User: Which surface does this nanobody cover on its target, the YcgL domain-containing protein D6717_12510 from Gammaproteobacteria?

Target sequence: MQCYVYRSSRKADTYVYLPRKDDFSDIPEELMRILGRLEFALEFELTPERRLAQEDPQQVLRSLEERGFHLQMPPQNEAPL

Starting nanobody: QVQLQESGGGLVQAGGSLRLSCAASGSIAGVLLFDWDRQAPGKQRELVATIIFEDLTDYADSVKGRFTISRDNAKNTVYLQMNSLKPEDTAVYYCNARRQLGGGRAINYWGQGTQVTVSS

Structure prediction before any mutation:
Amino acid sequence: MQCYVYRSSRKADTYVYLPRKDDFSDIPEELMRILGRLEFALEFELTPERRLAQEDPQQVLRSLEERGFHLQMPPQNEAPL
Amino acid sequence: QVQLQESGGGLVQAGGSLRLSCAASGSIAGVLLFDWDRQAPGKQRELVATIIFEDLTDYADSVKGRFTISRDNAKNTVYLQMNSLKPEDTAVYYCNARRQLGGGRAINYWGQGTQVTVSS
Repeated sequence: MQCYVYRSSRKADTYVYLPRKDDFSDIPEELMRILGRLEFALEFELTPERRLAQEDPQQVLRSLEERGFHLQMPPQNEAPL
Repeated sequence: QVQLQESGGGLVQAGGSLRLSCAASGSIAGVLLFDWDRQAPGKQRELVATIIFEDLTDYADSVKGRFTISRDNAKNTVYLQMNSLKPEDTAVYYCNARRQLGGGRAINYWGQGTQVTVSS
């Protein structure tokens, strides 16, 4: 399926994936407030076999199907230095 | 099919603290976020704090620095720690859970509310 990726203006290294370009209607308003403006970054074809740097493609597909978006956040356990 | 039970409300002196709990049960898989809302007499319900997924939080300006929302996933419970309470914080506090369904749809579940009264 075609996937559209947006960068959060307020949260570093945070991205939203959508199944339709510029359709933010499935993202809760509370989350939009946290993320700020979403700036379009790229589009690509997402398949279960697609390699993604930070994400499991099958989880992304499930999130898009079940709630209409996927949130990618930076890793939580970054060591100092 | 999500049930929410608030607790921890009561009467407290200005400057005091309370901790509200919202215990969630039922089909909670797929619940995206939890909110604490409040409604004072004669006023509209207002959003106080939100927690999304496990740890994305946001607050109304009137409570920033005084209130903290948190979640204990093992207990399926959301908390609101309220410090430095003011008479203006007097309200019924409600827990809300939201499940997103796609296609622009969502289901909200509400608790019955718990009264918080702050005396001067």

Expert: It covers an acidic loop and helix, from target D26 to I34, and a neighbouring patch including R67, F69, L71 and M73. Both chains are numbered sequentially, without antibody numbering. Every structure and outcome here is computed, not measured.

User: Trial 1 edits the binder's CDR3: Q to I at position 100, G to R at 102 and G to R at 104. Q100 rests on target P28, G102 grazes the surface, and G104 hydrogen-bonds through its backbone to target D26. What happens?

Expert: The result is a better predicted binder and becomes the reference. I100 adds target R67, while R102 lies along E65, R67 and G68 and forms a backbone hydrogen bond with E66. R104 adds S25. Arginines plausibly suit this acidic neighbourhood, though no edit is isolated.

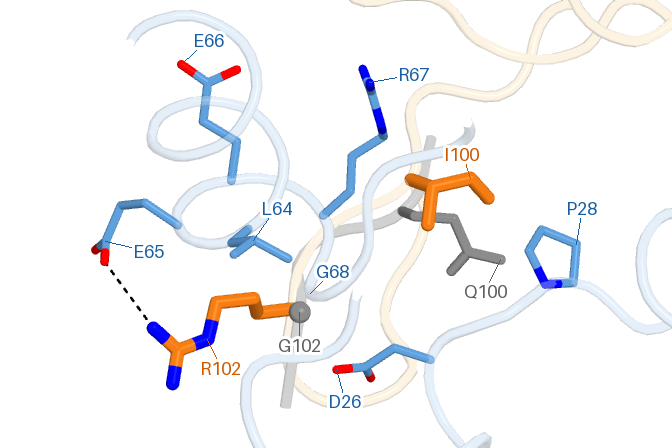
Binder edits at 100 and 102 near target P28 and E65 to G68, with old side chains gray, new ones orange and target residues blue. Throughout, dashed lines are the polar contacts of just the one model drawn; a bond that most other predictions lack is treated as absent in the text.

User: Trial 2 tries L to I at position 56, I to Y at 100 and R to F at 104. The old residues touch target I34 and M73, P28 and R67, and S25 and D26, respectively.

Expert: This is a far poorer predicted binder, with no reliable placement on the target. Bulky rings may fit badly, but no contacts are available to check.

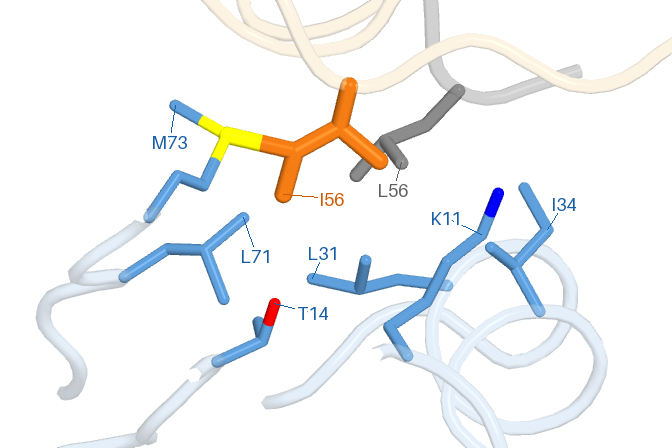
L to I at binder position 56, near target I34 and M73.

User: Trial 3 has R to K at position 98, I to G at 100 and L to H at 101. R98 forms a salt bridge with target E30, I100 covers P28 and R67, and L101 hardly touches.

Expert: It is a poorer predicted binder. K98 keeps the bridge, but G100 and H101 only skim the target, and binder D58 and R104 lose contacts. Removing the hydrophobic side chain at 100 may contribute.

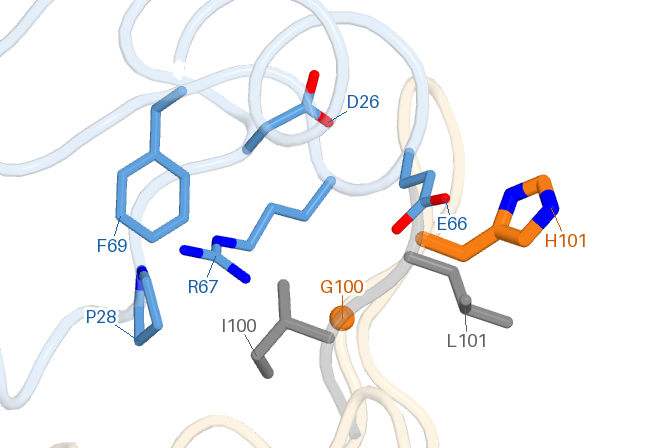
Binder edits at 100 and 101, near target P28, E66 and R67.

User: What about trial 4: I to Y at position 52, D to I at 55 and R to H at 98? I52 sits against target E30 and L31, D55 brushes M73 and N77, and R98 pairs with E30.

Expert: A much poorer predicted binder results, and its position is uncertain. Histidine, shorter and mostly neutral, probably cannot replace that salt bridge, though the other edits may matter too.

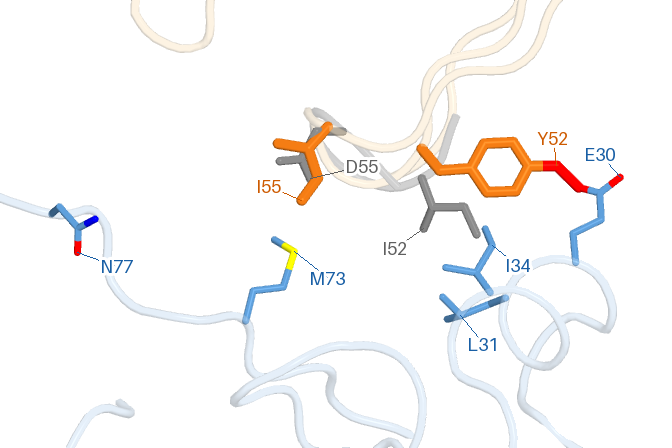
Binder edits at 52 and 55, near target E30, L31 and M73.

User: Trial 5 makes V to I at position 31, D to K at 55 and R to H at 102. V31 and D55 barely reach the target, while R102 runs along target E65 to G68.

Expert: The variant is a far poorer predicted binder. I31 finds no lasting contact, K55 gains target M73 and P74, and H102 holds only E66. That shrunken footprint at 102 may outweigh the gains.

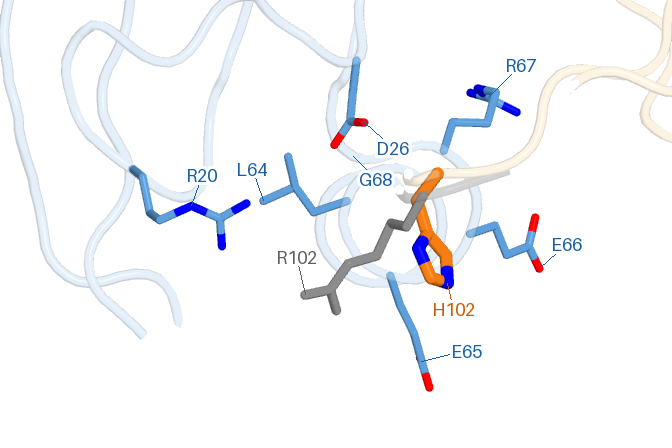
R to H at binder position 102, beside target E65 to G68.

User: In trial 6, it's G to I at position 30, L to F at 56 and L to A at 101. G30 and L101 are marginal contacts, and L56 leans on target I34 and M73.

Expert: That is a much poorer predicted binder, lacking a dependable docked structure. Phenylalanine might crowd the hydrophobic patch, but the cause remains open.

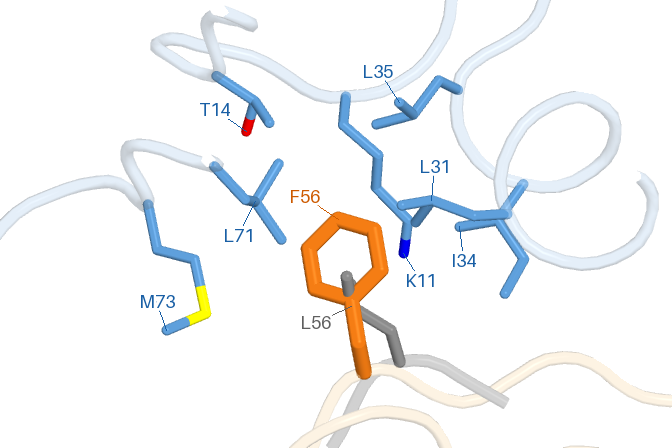
L to F at binder position 56, near target I34, L71 and M73.

User: Trial 7 brings L to P at position 32, L to N at 101 and R to N at 102. L32 contacts target R67 and F69, L101 little, and R102 the stretch around E66.

Expert: Here we get a far poorer predicted binder with no trustworthy arrangement. Proline could distort CDR1, and asparagine lacks arginine's reach and charge.

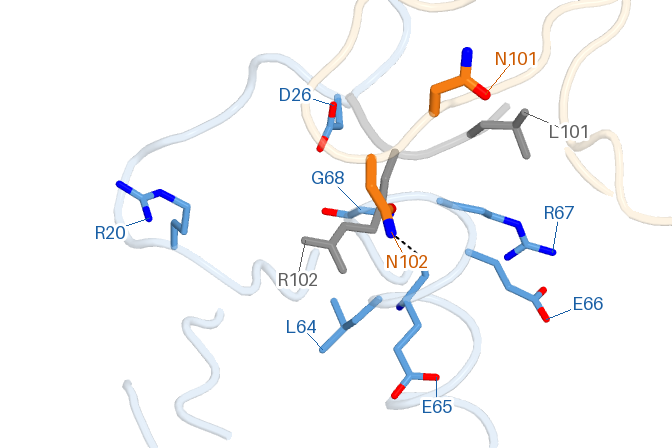
Asparagines at binder positions 101 and 102, near target E65 to G68.

User: Trial 8 tries L to F at position 33, E to Y at 54 and A to S at 106. L33 lies on target P28, and the others have no steady contact.

Expert: It is a better predicted binder and takes over as the reference. F33 stays on target P28, Y54 brushes E78, and S106 remains free. Binder R99 gains a salt bridge with target E66, and R104 grips the D26 loop more closely, although some contacts with E30 and F69 go. An aromatic ring against proline may help seat the binder.

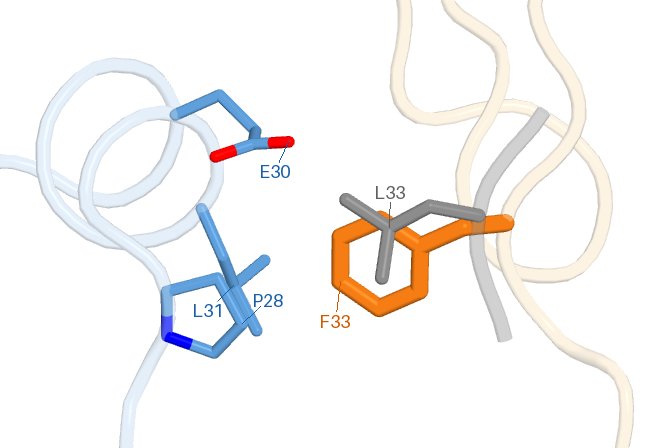
L to F at binder position 33, beside target P28, E30 and L31.

User: And trial 9, with D to M at position 55, L to H at 56 and R to V at 102? D55 grazes target M73, L56 touches K11, I34 and M73, and R102 engages E65 to R67.

Expert: This one is a poorer predicted binder. M55 reaches target K11 and M73, but H56 keeps only I34 and V102 loses E65. The weaker packing at 56 and the missing side-chain hydrogen bond at 102 are both plausible causes.

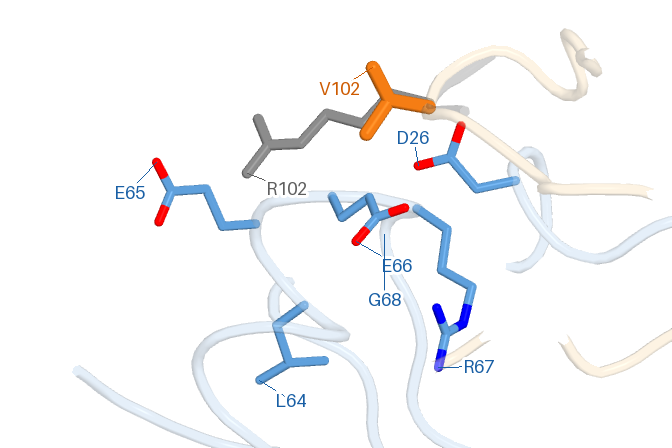
R to V at binder position 102, beside target E65 to R67.

User: Trial 10 is just Y to P at position 54, where the tyrosine brushes target E78.

Expert: Proline makes it a poorer predicted binder. P54 meets target M73, but binder F53 loses L71 and M73, suggesting that the rigid backbone reshapes CDR2.

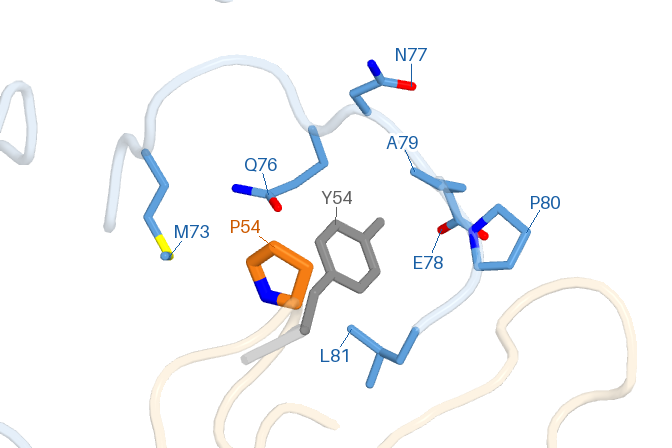
Y to P at binder position 54, near target M73 and E78.

User: Trial 11 reverts F to L at position 33, where the ring sits on target P28.

Expert: The reversion is a poorer predicted binder. L33 holds no steady contact, and the bridge from binder R99 to target E66 disappears. This single edit supports crediting F33 with part of trial 8's gain.

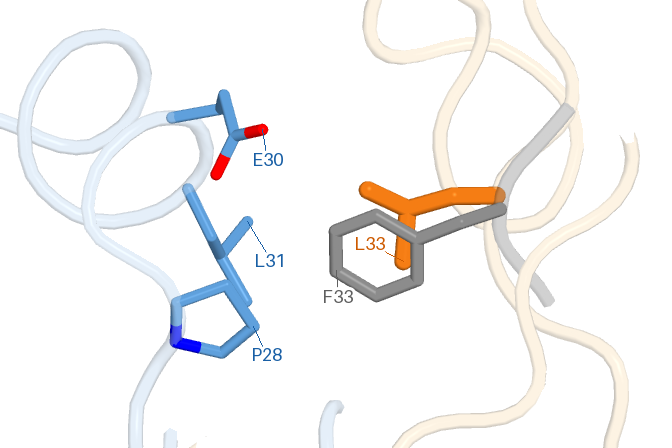
F to L at binder position 33, beside target P28.

User: Trial 12 combines R to Y at position 99, G to R at 103 and R to M at 104. R99 pairs with target E66, G103's backbone bonds to D26, and R104 spans S25 to P28 and bridges to E29.

Expert: The combination is a poorer predicted binder. Y99 hydrogen-bonds to target E66 and R103 keeps the backbone bond, but M104 scarcely touches the loop. Methionine offers neither charge nor a side-chain hydrogen-bond donor, which probably matters here.

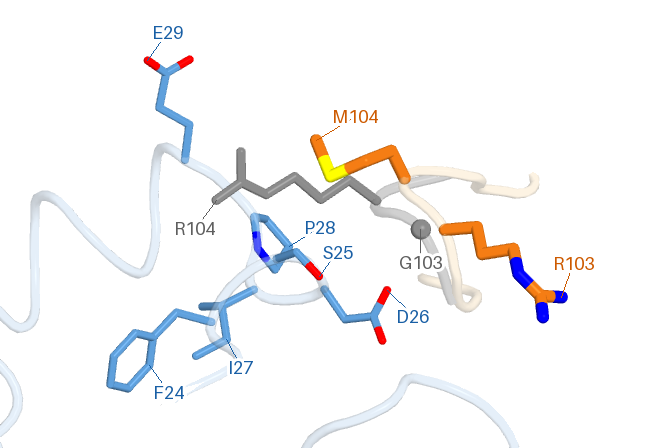
Binder edits at 103 and 104, along target S25 to E29.

User: Trial 13 has L to R at position 32, F to Y at 33 and Y to L at 54. L32 now only grazes target R67, F33 rests on P28, and Y54 skims E78.

Expert: Out comes a poorer predicted binder. R32 and L54 reach the target's tail, but R32 also nears target R67, and Y33 loosens from P28. Charge repulsion and lost packing could each contribute.

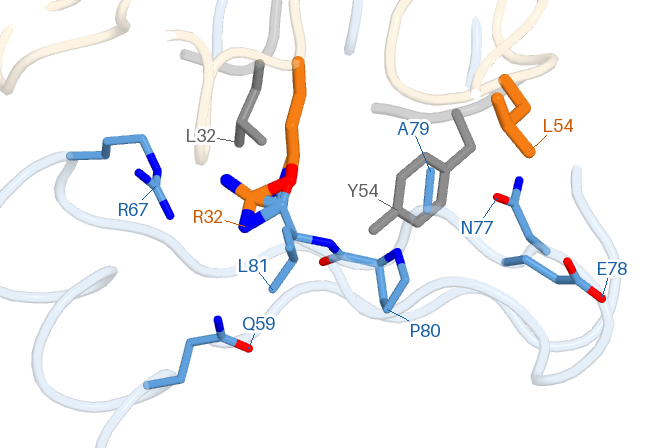
Binder edits at 32 and 54, near target R67, A79 and L81.

User: Trial 14 is F to G at position 53. The ring packs against target L71 and M73.

Expert: With glycine it is a better predicted binder, and the new reference. G53 hardly touches target M73, but binder L32 and I100 both gain F69. Removing the ring may let the neighbouring loops settle closer.

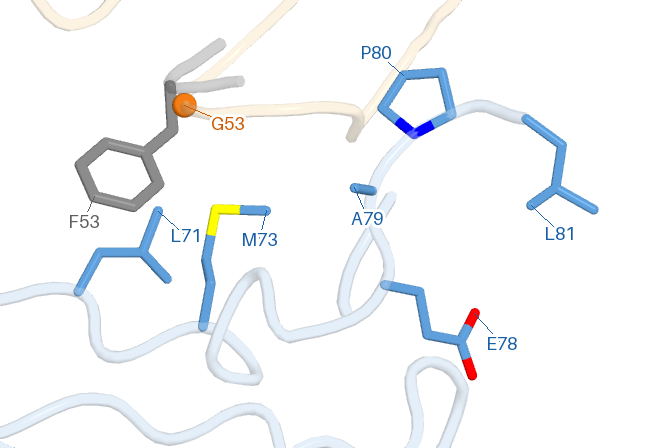
F to G at binder position 53, near target L71 and M73.

User: Trial 15 changes R to Y at position 98, the salt-bridge partner of target E30.

Expert: That alone gives a far poorer predicted binder. Y98 makes no stable contact, and binder F33 and R104 lose some of theirs. The charge pair appears to anchor the surrounding interface.

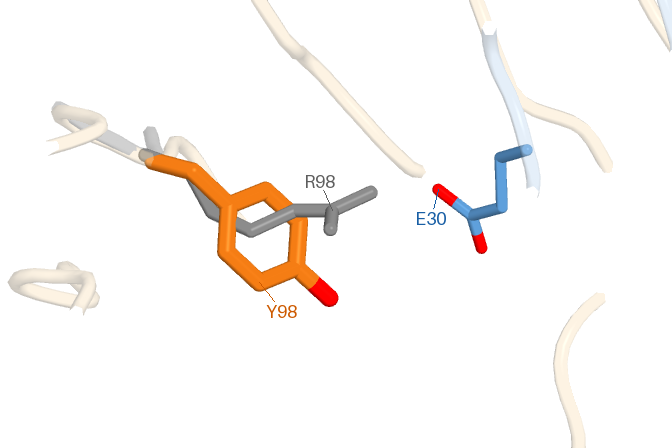
R to Y at binder position 98, beside target E30.

User: Trial 16 makes F to I at position 33, R to P at 102 and R to G at 104. F33 covers target P28 and E30. R102 now bridges to D26 and bonds to the backbone of L64 to E66, while R104 holds S25 to E29.

Expert: This is a much poorer predicted binder. I33 keeps only target P28, P102 merely rests on E66 and R67, and G104 barely reaches the loop. Losing both arginines' salt bridges and hydrogen bonds is the likeliest explanation.

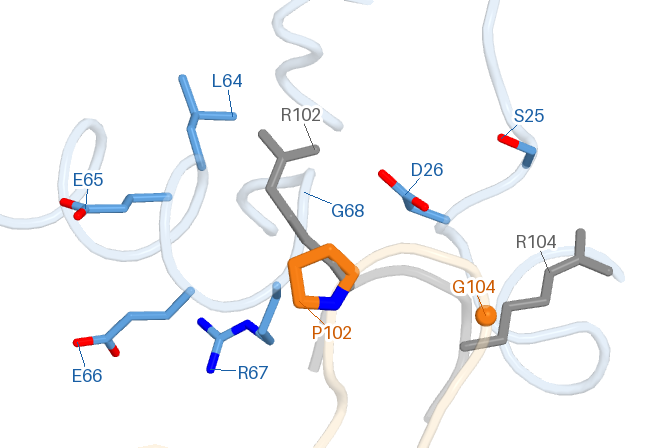
Binder edits at 102 and 104, near target S25, D26 and E66.

User: What of trial 17: G to W at position 30, L to A at 32 and R to L at 102? G30 grazes target R67, L32 touches R67 and F69, and R102 links D26 with L64 to G68.

Expert: The design is a poorer predicted binder. Neither W30 nor A32 holds a contact. L102 keeps the backbone bond to target E66 but loses D26, L64 and E65, which presumably need arginine's charged tip.

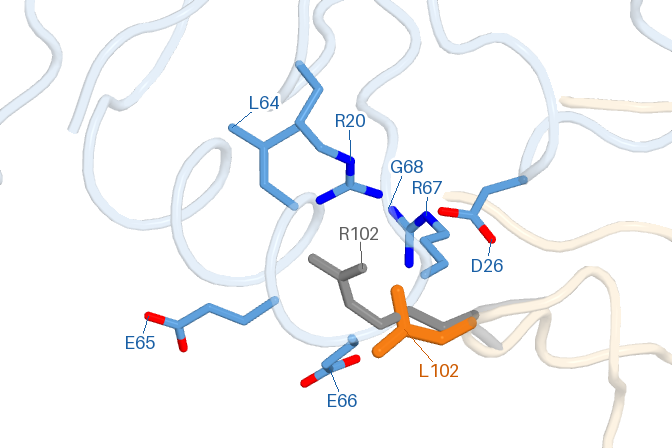
R to L at binder position 102, near target D26 and L64 to G68.

User: Trial 18 tries D to S at position 55, L to W at 56 and R to K at 104. D55 brushes target M73, L56 touches K11, I34 and M73, and R104 grips S25 to E29.

Expert: It is a poorer predicted binder. S55 stays marginal and W56 spreads across more target, but binder D58 loses its bridge to target R33. K104 loses the backbone bonds and the E29 bridge, suggesting that charge alone cannot replace arginine.

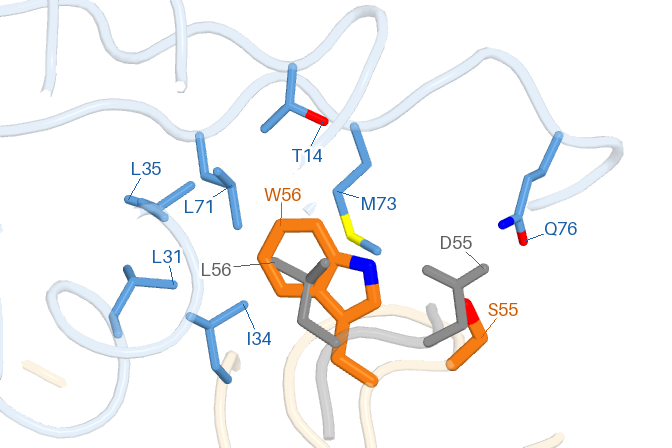
Binder edits at 55 and 56, near target I34, L71 and M73.

User: Which design is best overall, and what does this target want?

Expert: The reference from trial 14, which carries the edits of trials 1, 8 and 14, is a far better predicted binder than the start, with a confidently modelled interface.

Final sequence: QVQLQESGGGLVQAGGSLRLSCAASGSIAGVLFFDWDRQAPGKQRELVATIIGYDLTDYADSVKGRFTISRDNAKNTVYLQMNSLKPEDTAVYYCNARRILRGRRSINYWGQGTQVTVSS

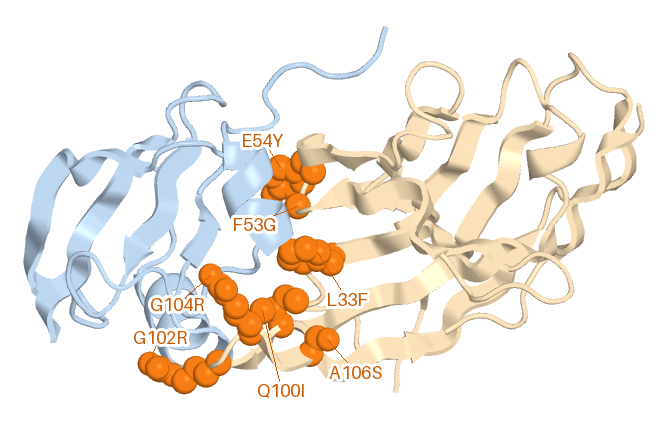
The final complex, with the target pale blue, the binder pale orange and side chains that differ from the start as orange spheres.

The predictions favor arginines facing the acidic surface: binder R98 at target E30, R102 at D26 and the backbone around E65, and R104 at E29 and the loop before it. The evidence is clearest for 98, since 102 and 104 only change alongside other positions. Binder D58 supplies the opposite charge for target R33.

Among these charges, the predictions favor hydrophobic packing: binder F33 and I100 on target P28, L32 on F69, I52 on L31, and L56 on I34 and M73. Position 53 does better as glycine than as phenylalanine. They argue against replacing the three arginines, putting proline at 54, or assuming that a bigger side chain with more contacts will help.